# Shaping a minibinder against cytochrome c553

The starting design is a helical, 79-residue minibinder that rests its first and third helices against cytochrome c553 from Rhodobacterales.

Target sequence: MRLLDLLLGLCLVAPQARADMLMDEGLPPHERCALCHGLYGDAYRDKFPKLAAQRPAYIERQINAFLSGARSNDGGQMVAVVTEIAPEHIPQVAAWFAAQDPPPPAAPPEDRSGEILYVTSGCLDCHDETAAGKPEMPYLSAQHAAYLAKQMREFRDGARPDRPKERMRETLRPLSDTQIAAIAAYLASRERSSTP

Starting design: MNAKEKRAFKKEHIPKTKEFFEEKEEDFEEIEDFKDKEKTNKLFRKLYEEYRKLYPVENERYLIYIFIQVFYDYIDKRL

The predicted pose of the binder on its target:
């Protein structure tokens, strides 16, 4: 029995509650995120973004956007989690995931239409040819294709605003779901660099 | 754990956990509504304790977070 279990539960039922206790008191702040994103940010389920080696400023901005309501395209899941994070812990959480090893990329798609669309649709203006872009941009490489496609559709359709300019919406407006899926598959297959 | 060890850990335990849940299909079928947090958590605790005894590891924190993710993925895809 762990020391924390002994301090909290001398009542002899501590073993049955071990999994719940691992989610509770005394845990590093980033472990609240690990249910969905994985302990090291290499999320298993493709609806949750991989956070491993993502830019820490981007992670912080997204947490704060969910807190403020500026971003709400999560079905309520991120909003519920981020309201439980003490504000002083947000930089620590972002730093933990940013410092992890980059996730492995997906296999390259056979169809090159996604690469061509990425190059020709205006994505390069901000995200550049490496899919990393300027320091304020997220790394797009090695992310789950399903997550990328969902985000692109939701930027296009207004469920995820990019205020005040709405540059993502304007860039994605002419693209079909099939074209978005092709871009997403291409990006998922690109390698991600470690975050400095 | 280094990157190679983390990758090897996932490569081992994701398939093992999926196979384990398939062997426990009757336990999952007893749950009428997985939004019932008490029953879902009780099932989770039962299954995790059985799994970790079959496959003891040093990094139990990594194991439980892999197990949790596969558990909820299994629930979503079967129902």
């Amino acid at each position: 029995m762990r020391l924390l279990d002994l301090l909290l539960g001398l009542c002899l039922v501590a073993p049955q509650a071990r999994a719940d206790m691992l989610m509770d008191e005394g845990l590093p702040p980033h472990e609240r995120c690990a249910l969905c994103h994985g302990l090291y940010g290499d999320a298993y389920r493709d609806k949750f973004p991989k956070l491993a080696a993502q830019r820490p400023a981007y992670i912080e901005r997204q947490i704060n956007a969910f807190l403020s309501g500026a971003r709400s395209n999560d079905g309520g899941q991120m909003v519920a989690v981020v309201t439980e994070i003490a504000p002083e812990h947000i930089p620590q959480v972002a730093a933990w995931f940013a410092a992890q090893d980059p996730p492995p990329p997906a296999a390259p798609p056979e169809d090159r239409s996604g690469e061509i669309l990425y190059v020709t649709s205006g994505c390069l203006d901000c995200h550049d040819e490496t899919a990393a872009g300027k320091p304020e941009m997220p790394y797009l490489s090695a992310q789950h294709a399903a997550y990328l496609a969902k985000q692109m559709r939701e930027f296009r359709d207004g469920a995820r605003p990019d205020r005040p300019k709405e540059r993502m919406r304007e860039t994605l407006r002419p693209l079909s779901d099939t074209q978005i899926a092709a871009i997403a598959a291409y990006l998922a297959s690109r390698e991600r660099s470690s975050t400095p | 754990m280094n990157a190679k060890e983390k990758r090897a850990f996932k490569k081992e335990h994701i398939p093992k956990t999926k196979e384990f849940f398939e062997e426990k299909e009757e336990d999952f079928e007893e749950i009428e509504d997985f939004k019932d947090k008490e029953k879902t958590n009780k099932l989770f605790r039962k299954l995790y304790e059985e799994y970790r005894k079959l496959y003891p590891v040093e990094n139990e924190r990594y194991l439980i977070y892999i197990f949790i993710q596969v558990f909820y993925d299994y629930i979503d895809k079967r129902l």

Every structure here is predicted, and every binding outcome is inferred from those models rather than measured.

Binder helix 1 runs along the target loops carrying Y40, D42, Y44 and D101. Helix 3 covers the target's A34, L35, L39, Y40 and Y44, with salt bridges to target E31 at one end and target R45 and K47 at the other. Swaps always name binder residues, and each trial builds on the current lead, initially this design.

## Trial 1

Are K6R and E60Q predicted to strengthen the binder's hold on the target? No, predicted binding gets much weaker.

In helix 1, binder K6 lies against target Y40 and forms a salt bridge with target D101, while binder E60 has no steady partner. The variant cannot be placed reliably. Arginine keeps the charge, so its broader tip may fit poorly, or losing E60's charge may matter indirectly.

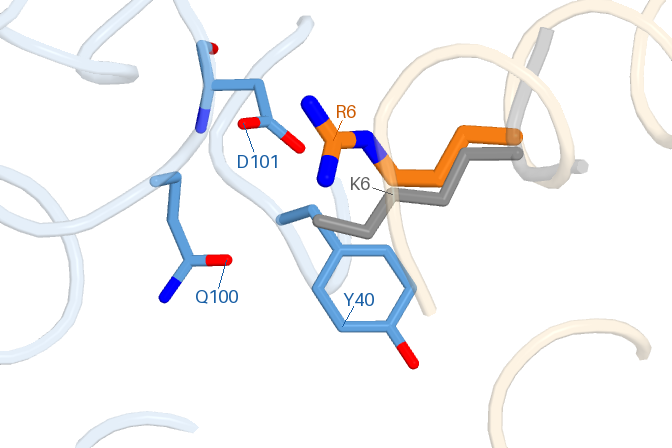
K6R beside target Y40, Q100 and D101, with the old side chain gray, the new one orange and target residues blue. These views use one predicted model apiece and draw its polar contacts as dashes; only those that persist from model to model count as bonds in the text.

## Trial 2

In predicted binding, is the R61F, I64V variant an improvement or a regression? A large regression.

Binder R61, early in helix 3, pairs with target E31, whereas binder I64 makes no consistent contact. Phenylalanine cannot balance the glutamate's charge, which may be why no convincing complex emerges, though the shorter V64 could contribute.

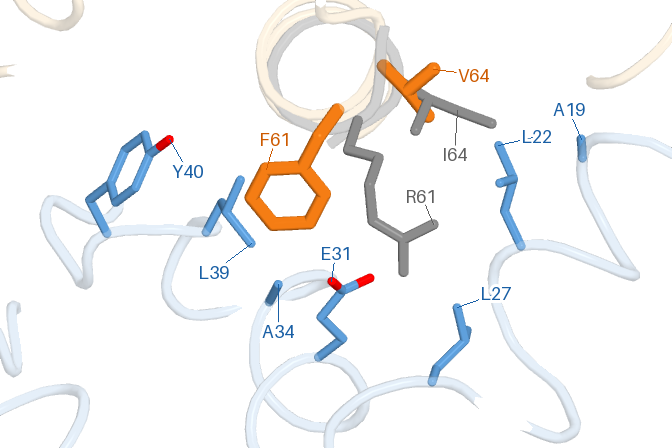
R61F and I64V near target E31, A34 and L39.

## Trial 3

Is the K6E, Q69L, D76Q variant expected to bind more tightly than the current lead? No; expected binding is far weaker.

K6E puts a negative charge beside target D101. Q69L removes the amide that hydrogen-bonds to the backbone of target Y44, and D76Q neutralizes the partner of target R45 and K47. Any of these could explain why the binder's placement becomes uncertain.

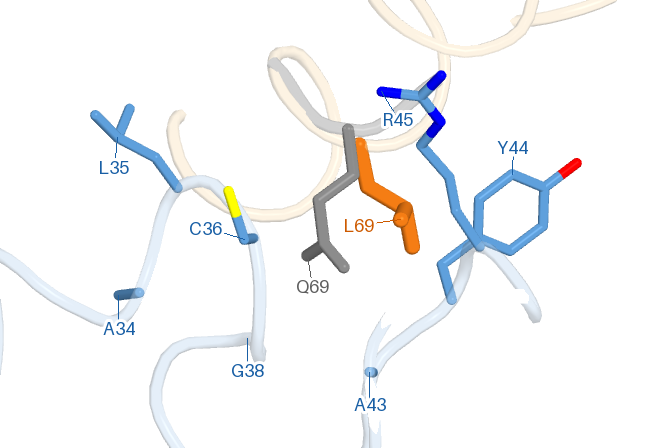
Q69L among target L35, A43 and Y44.

## Trial 4

Do K6A and D73S strengthen the modelled hold on the target? No, modelled binding weakens sharply.

Alanine is too short and uncharged to replace binder K6 against target Y40 and D101. In helix 3, binder D73 touches target Y44 and pairs with target R45, a salt bridge serine cannot make. Weakening both helices' attachments plausibly accounts for the lack of a dependable pose.

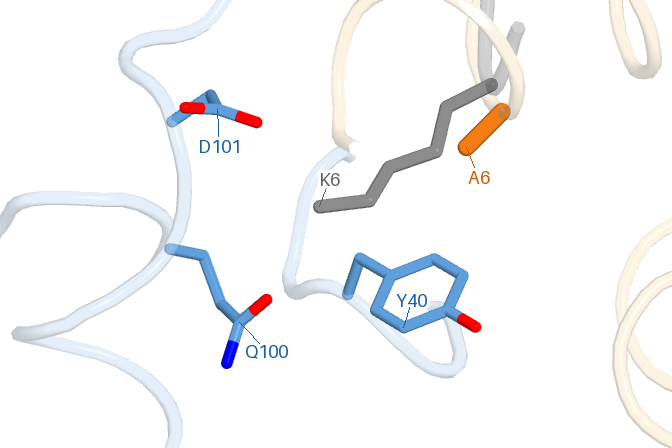
K6A beside target Y40, Q100 and D101.

## Trial 5

Is the A3L, R52Y, Y72F variant a predicted improvement or regression in binding? A severe regression.

Binder A3 nestles against target D101, with a backbone hydrogen bond. Binder R52 has no regular contact, and binder Y72 only grazes target R45. Leucine may crowd the helix tip, but with no trustworthy pose for the variant, the cause stays open.

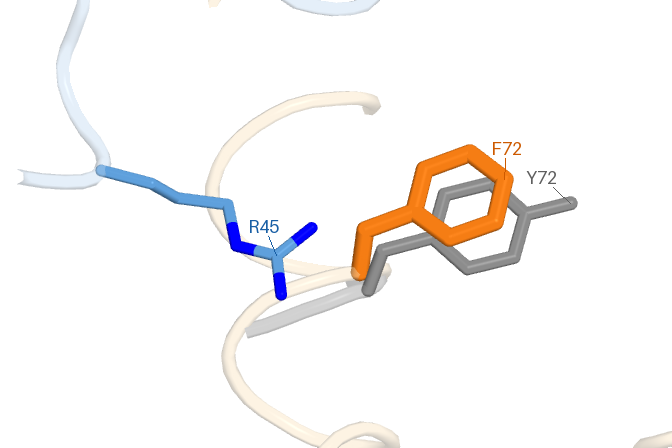
Y72F next to target R45.

## Trial 6

Does the R45V, D73A variant bind more tightly in the prediction? No; predicted binding is much weaker.

The binder's own R45, in helix 2, has no steady contact, while D73A removes the salt bridge to the target's R45. As in trial 4, the model finds no secure placement. This suggests the aspartate matters, although neither trial changes it alone.

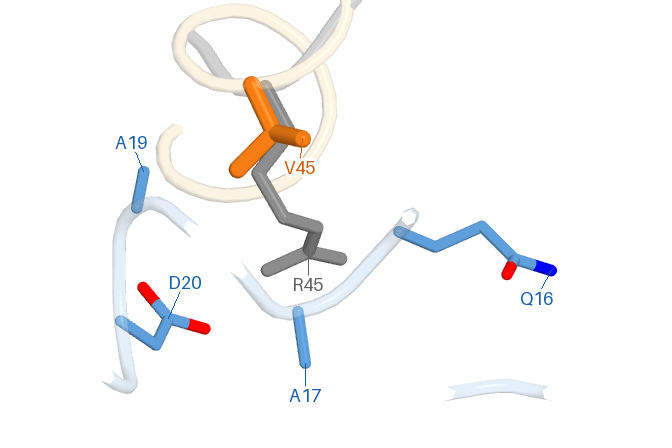
Binder R45V near target Q16, A19 and D20.

## Trial 7

Are I14V and R45K expected to strengthen the binder's grip? Yes, predicted binding strengthens, and this variant becomes the current lead.

In helix 1, V14 keeps isoleucine's contact with target Y44. In helix 2, K45 lies against target L4 and L8, where arginine had no steady partner. Lysine's flexible hydrocarbon stem can suit leucines while its charge stays exposed. Engaging helix 2 may explain the gain, but neither swap is tested alone.

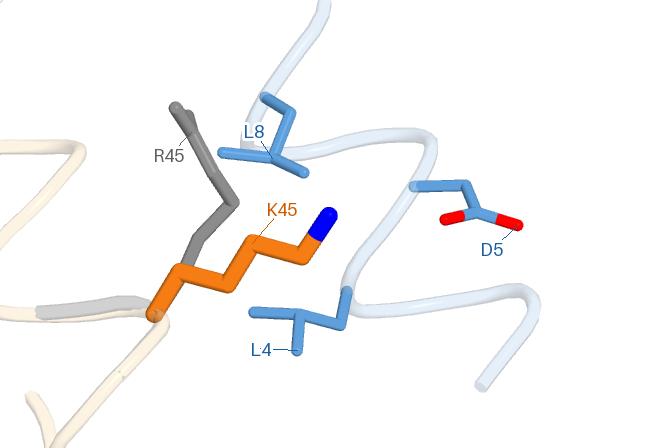
Binder R45K with target L4, D5 and L8.

## Trial 8

For computed binding, is the K37Y, Q69M variant an improvement or a regression? A large regression.

Binder K37, in helix 2, has no consistent contact. Methionine roughly matches binder Q69 in length but cannot reproduce its hydrogen bond to the backbone of target Y44. No reliable pose results, echoing the Q69L variant and suggesting that this position needs a polar tip.

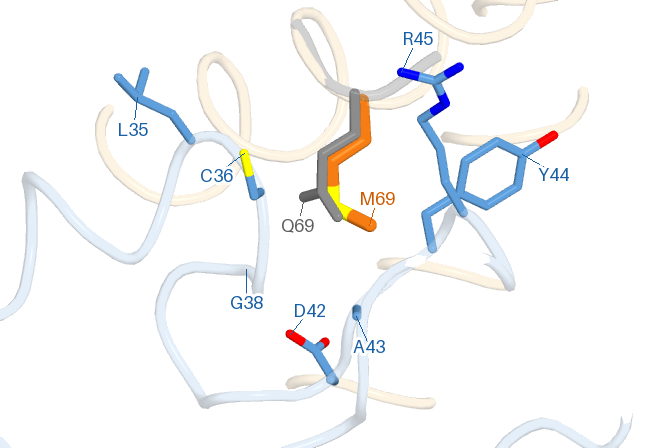
Q69M among target L35, A43 and Y44.

## Trial 9

Is the Y65F, Q69E, Y72M variant predicted to bind more tightly than the current lead? Yes, predicted binding is tighter, and these swaps join I14V and R45K in the current lead.

All three sit in helix 3. F65 gives up tyrosine's hydrogen bond to target E31, keeps its packing against target E31, A34, L35 and L39, and adds target L7. E69 still hydrogen-bonds to the backbone of target Y44. M72 settles against target C11 and L12, where tyrosine only brushed target R45.

Elsewhere, binder R61 gains contact with target L39, while binder K6, K18 and Y62 lose hydrogen bonds to target Q100, Y44 and D42, respectively. Broader nonpolar packing appears to outweigh those losses, though no single swap can take the credit.

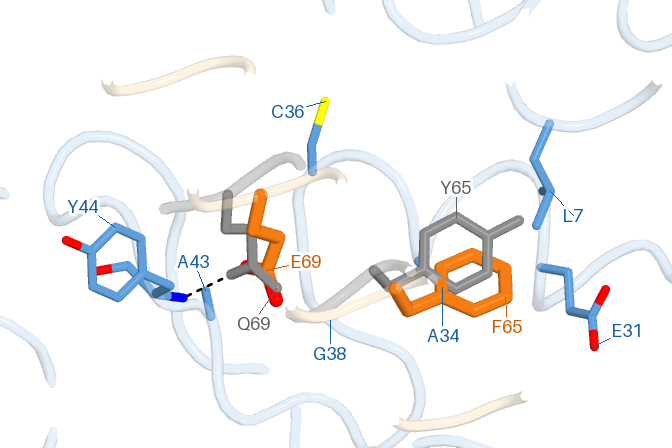
Y65F and Q69E with target L7, E31, A34 and Y44.

## Trial 10

Do K10N, K18L and N41I strengthen the predicted hold? No, it becomes far weaker.

Binder K10 grips target D42 through a salt bridge and a hydrogen bond to its backbone. Binder K18 only skims target Y44, and binder N41 rests on target L8. Isoleucine might suit that leucine, so the short, neutral N10 is a likelier suspect, but the variant's pose is too uncertain to tell.

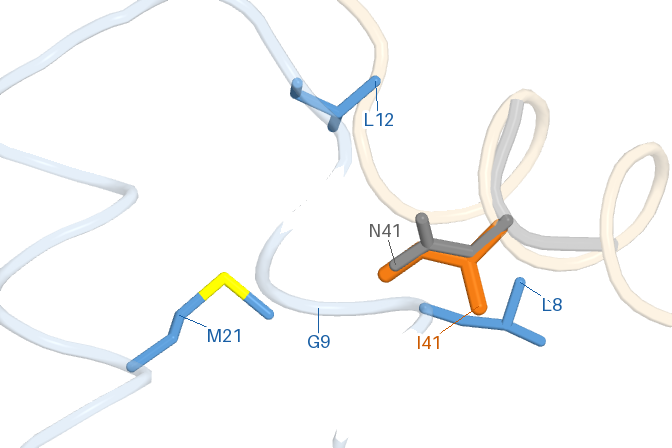
N41I near target L8, G9 and L12.

## Trial 11

In modelled binding, is the A3S, M72Y variant an improvement or a regression? A steep regression.

Binder A3 sits close against target D101, and binder M72 against target C11 and L12. The variant has no credible docking position. A rigid tyrosine may fit that nonpolar patch less well than methionine, yet earlier leads dock with Y72, so serine at the helix tip may also be responsible.

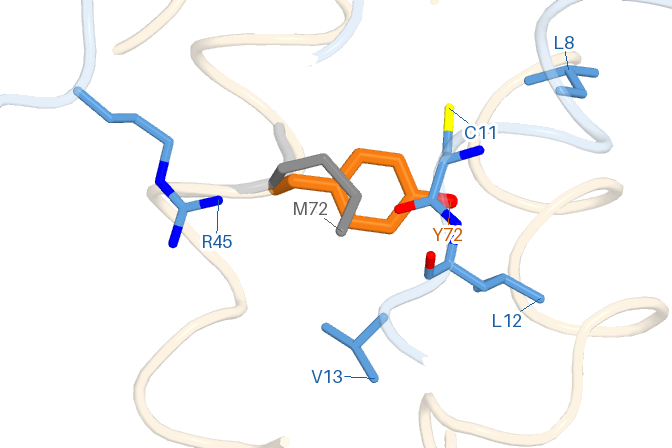
M72Y near target C11, L12 and R45.

## Trial 12

Is the E49R, Y62V variant expected to bind more tightly? No; expected binding is much weaker.

Binder E49, in helix 2, has no steady partner, but binder Y62 spreads its ring over target L39 and Y40. Valine is probably too small to cover them, which could explain the unsettled pose, although the charge reversal may contribute.

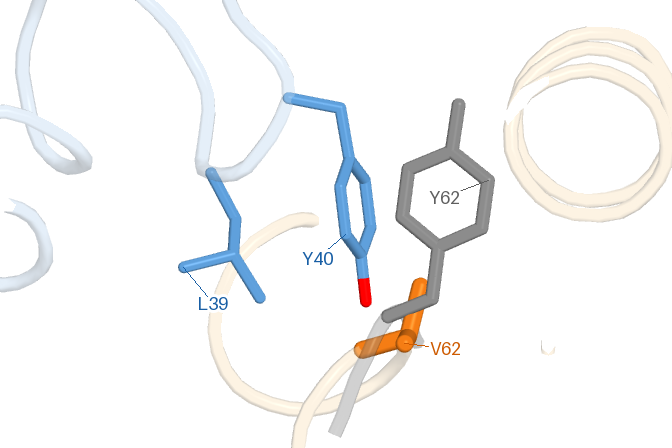
Y62V beside target L39 and Y40.

## Trial 13

Do K45R and R61A strengthen the computed grip on the target? No, computed binding falls sharply.

In the current lead, binder K45 touches target L4 and pairs with target D5. Binder R61 lies against target L3 and L39 and pairs with target E31. K45R preserves charge, whereas alanine loses both charge and reach, making R61A the more plausible reason no clear pose survives.

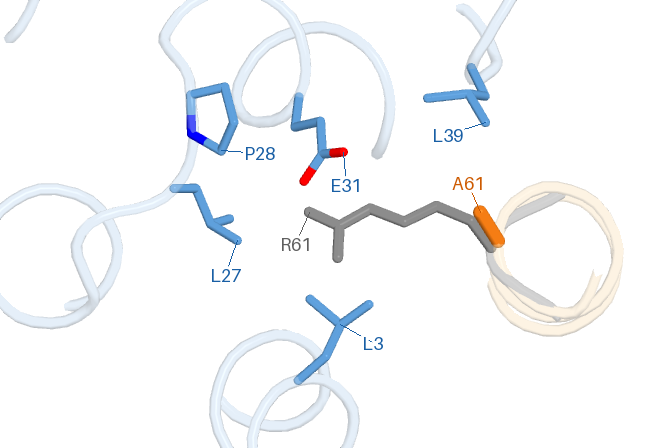
R61A among target L3, E31 and L39.

## Trial 14

Is the K45V, R61V variant an improvement or a regression in predicted binding? A large regression.

Valine might suit the nearby target leucines, but it is short and cannot form the salt bridges to target D5 and E31. The binder is no longer placed with confidence, suggesting that at least one site needs a long, positive side chain.

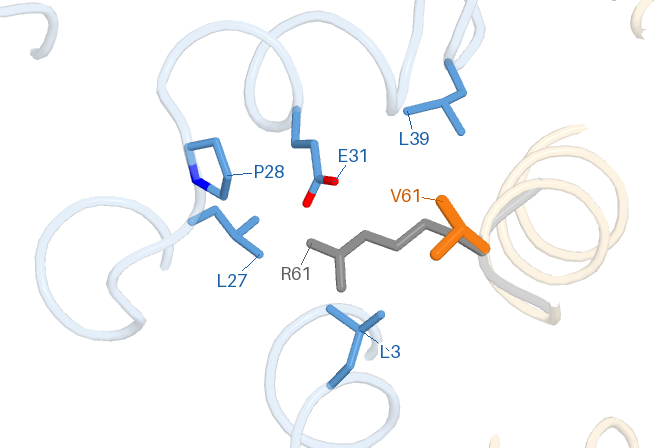
R61V among target L3, E31 and L39.

## Trial 15

Does the N41P, R61I, Y62F variant bind more tightly in the model? No; modelled binding is far weaker.

Proline may distort helix 2 where binder N41 meets target L8. Isoleucine forfeits the salt bridge to target E31, while phenylalanine retains a ring for target L39 and Y40. Like every variant lacking binder R61, this one has no dependable pose, though each carries other swaps too.

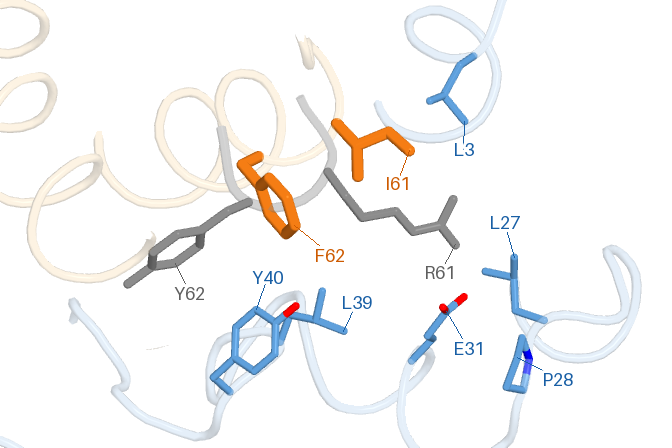
R61I and Y62F with target E31, L39 and Y40.

## Trial 16

Are R7F and E69Q predicted to strengthen the binder's hold? No, predicted binding gets weaker.

In helix 1, F7 touches target P104 as arginine does, and binder Q69 keeps the packing and backbone hydrogen bond with target Y44. The pose shifts, however. Binder K6 regains its hydrogen bond to target Q100, binder K18 bonds to and leans on target Y44, and binder I68 leaves target L7. That lost packing may matter, but the swapped residues' own contacts do not explain the decline.

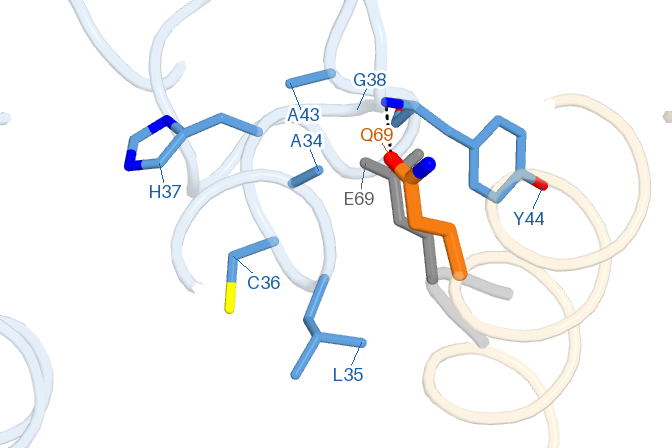
E69Q among target L35, A43 and Y44.

## What this target wants

The best design is the trial 9 variant, carrying I14V, R45K, Y65F, Q69E and Y72M. Its interface is confidently modelled, and it is predicted to bind better than the start.

Final design: MNAKEKRAFKKEHVPKTKEFFEEKEEDFEEIEDFKDKEKTNKLFKKLYEEYRKLYPVENERYLIFIFIEVFMDYIDKRL

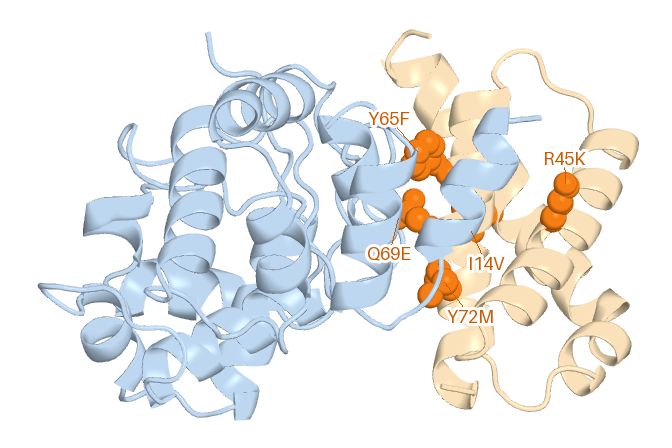
The whole final complex, with the target pale blue, the binder pale orange and side chains that differ from the start as orange spheres.

The predictions favor a nonpolar center on binder helix 3: aromatic rings at 62 and 65 over target L35, L39 and Y40, isoleucine at 68 for target L7 and L35, and flexible methionine at 72 for target C11 and L12. Binder N41, F44 and K45 extend the coverage to target L4 and L8. Target Y44 takes packing from binder V14 and V70, and its backbone suits a polar partner at binder position 69.

Around this center, they favor matched charges: binder K6, K10, K45 and R61 face target D101, D42, D5 and E31, respectively, while binder D73 and D76 meet the target's R45 and K47 patch.

They disfavor removing those charges, enlarging binder A3, shrinking binder Y62 or making position 69 nonpolar. Because every trial combines swaps, these preferences remain inferences, best supported where they recur, as at binder positions 6 and 61.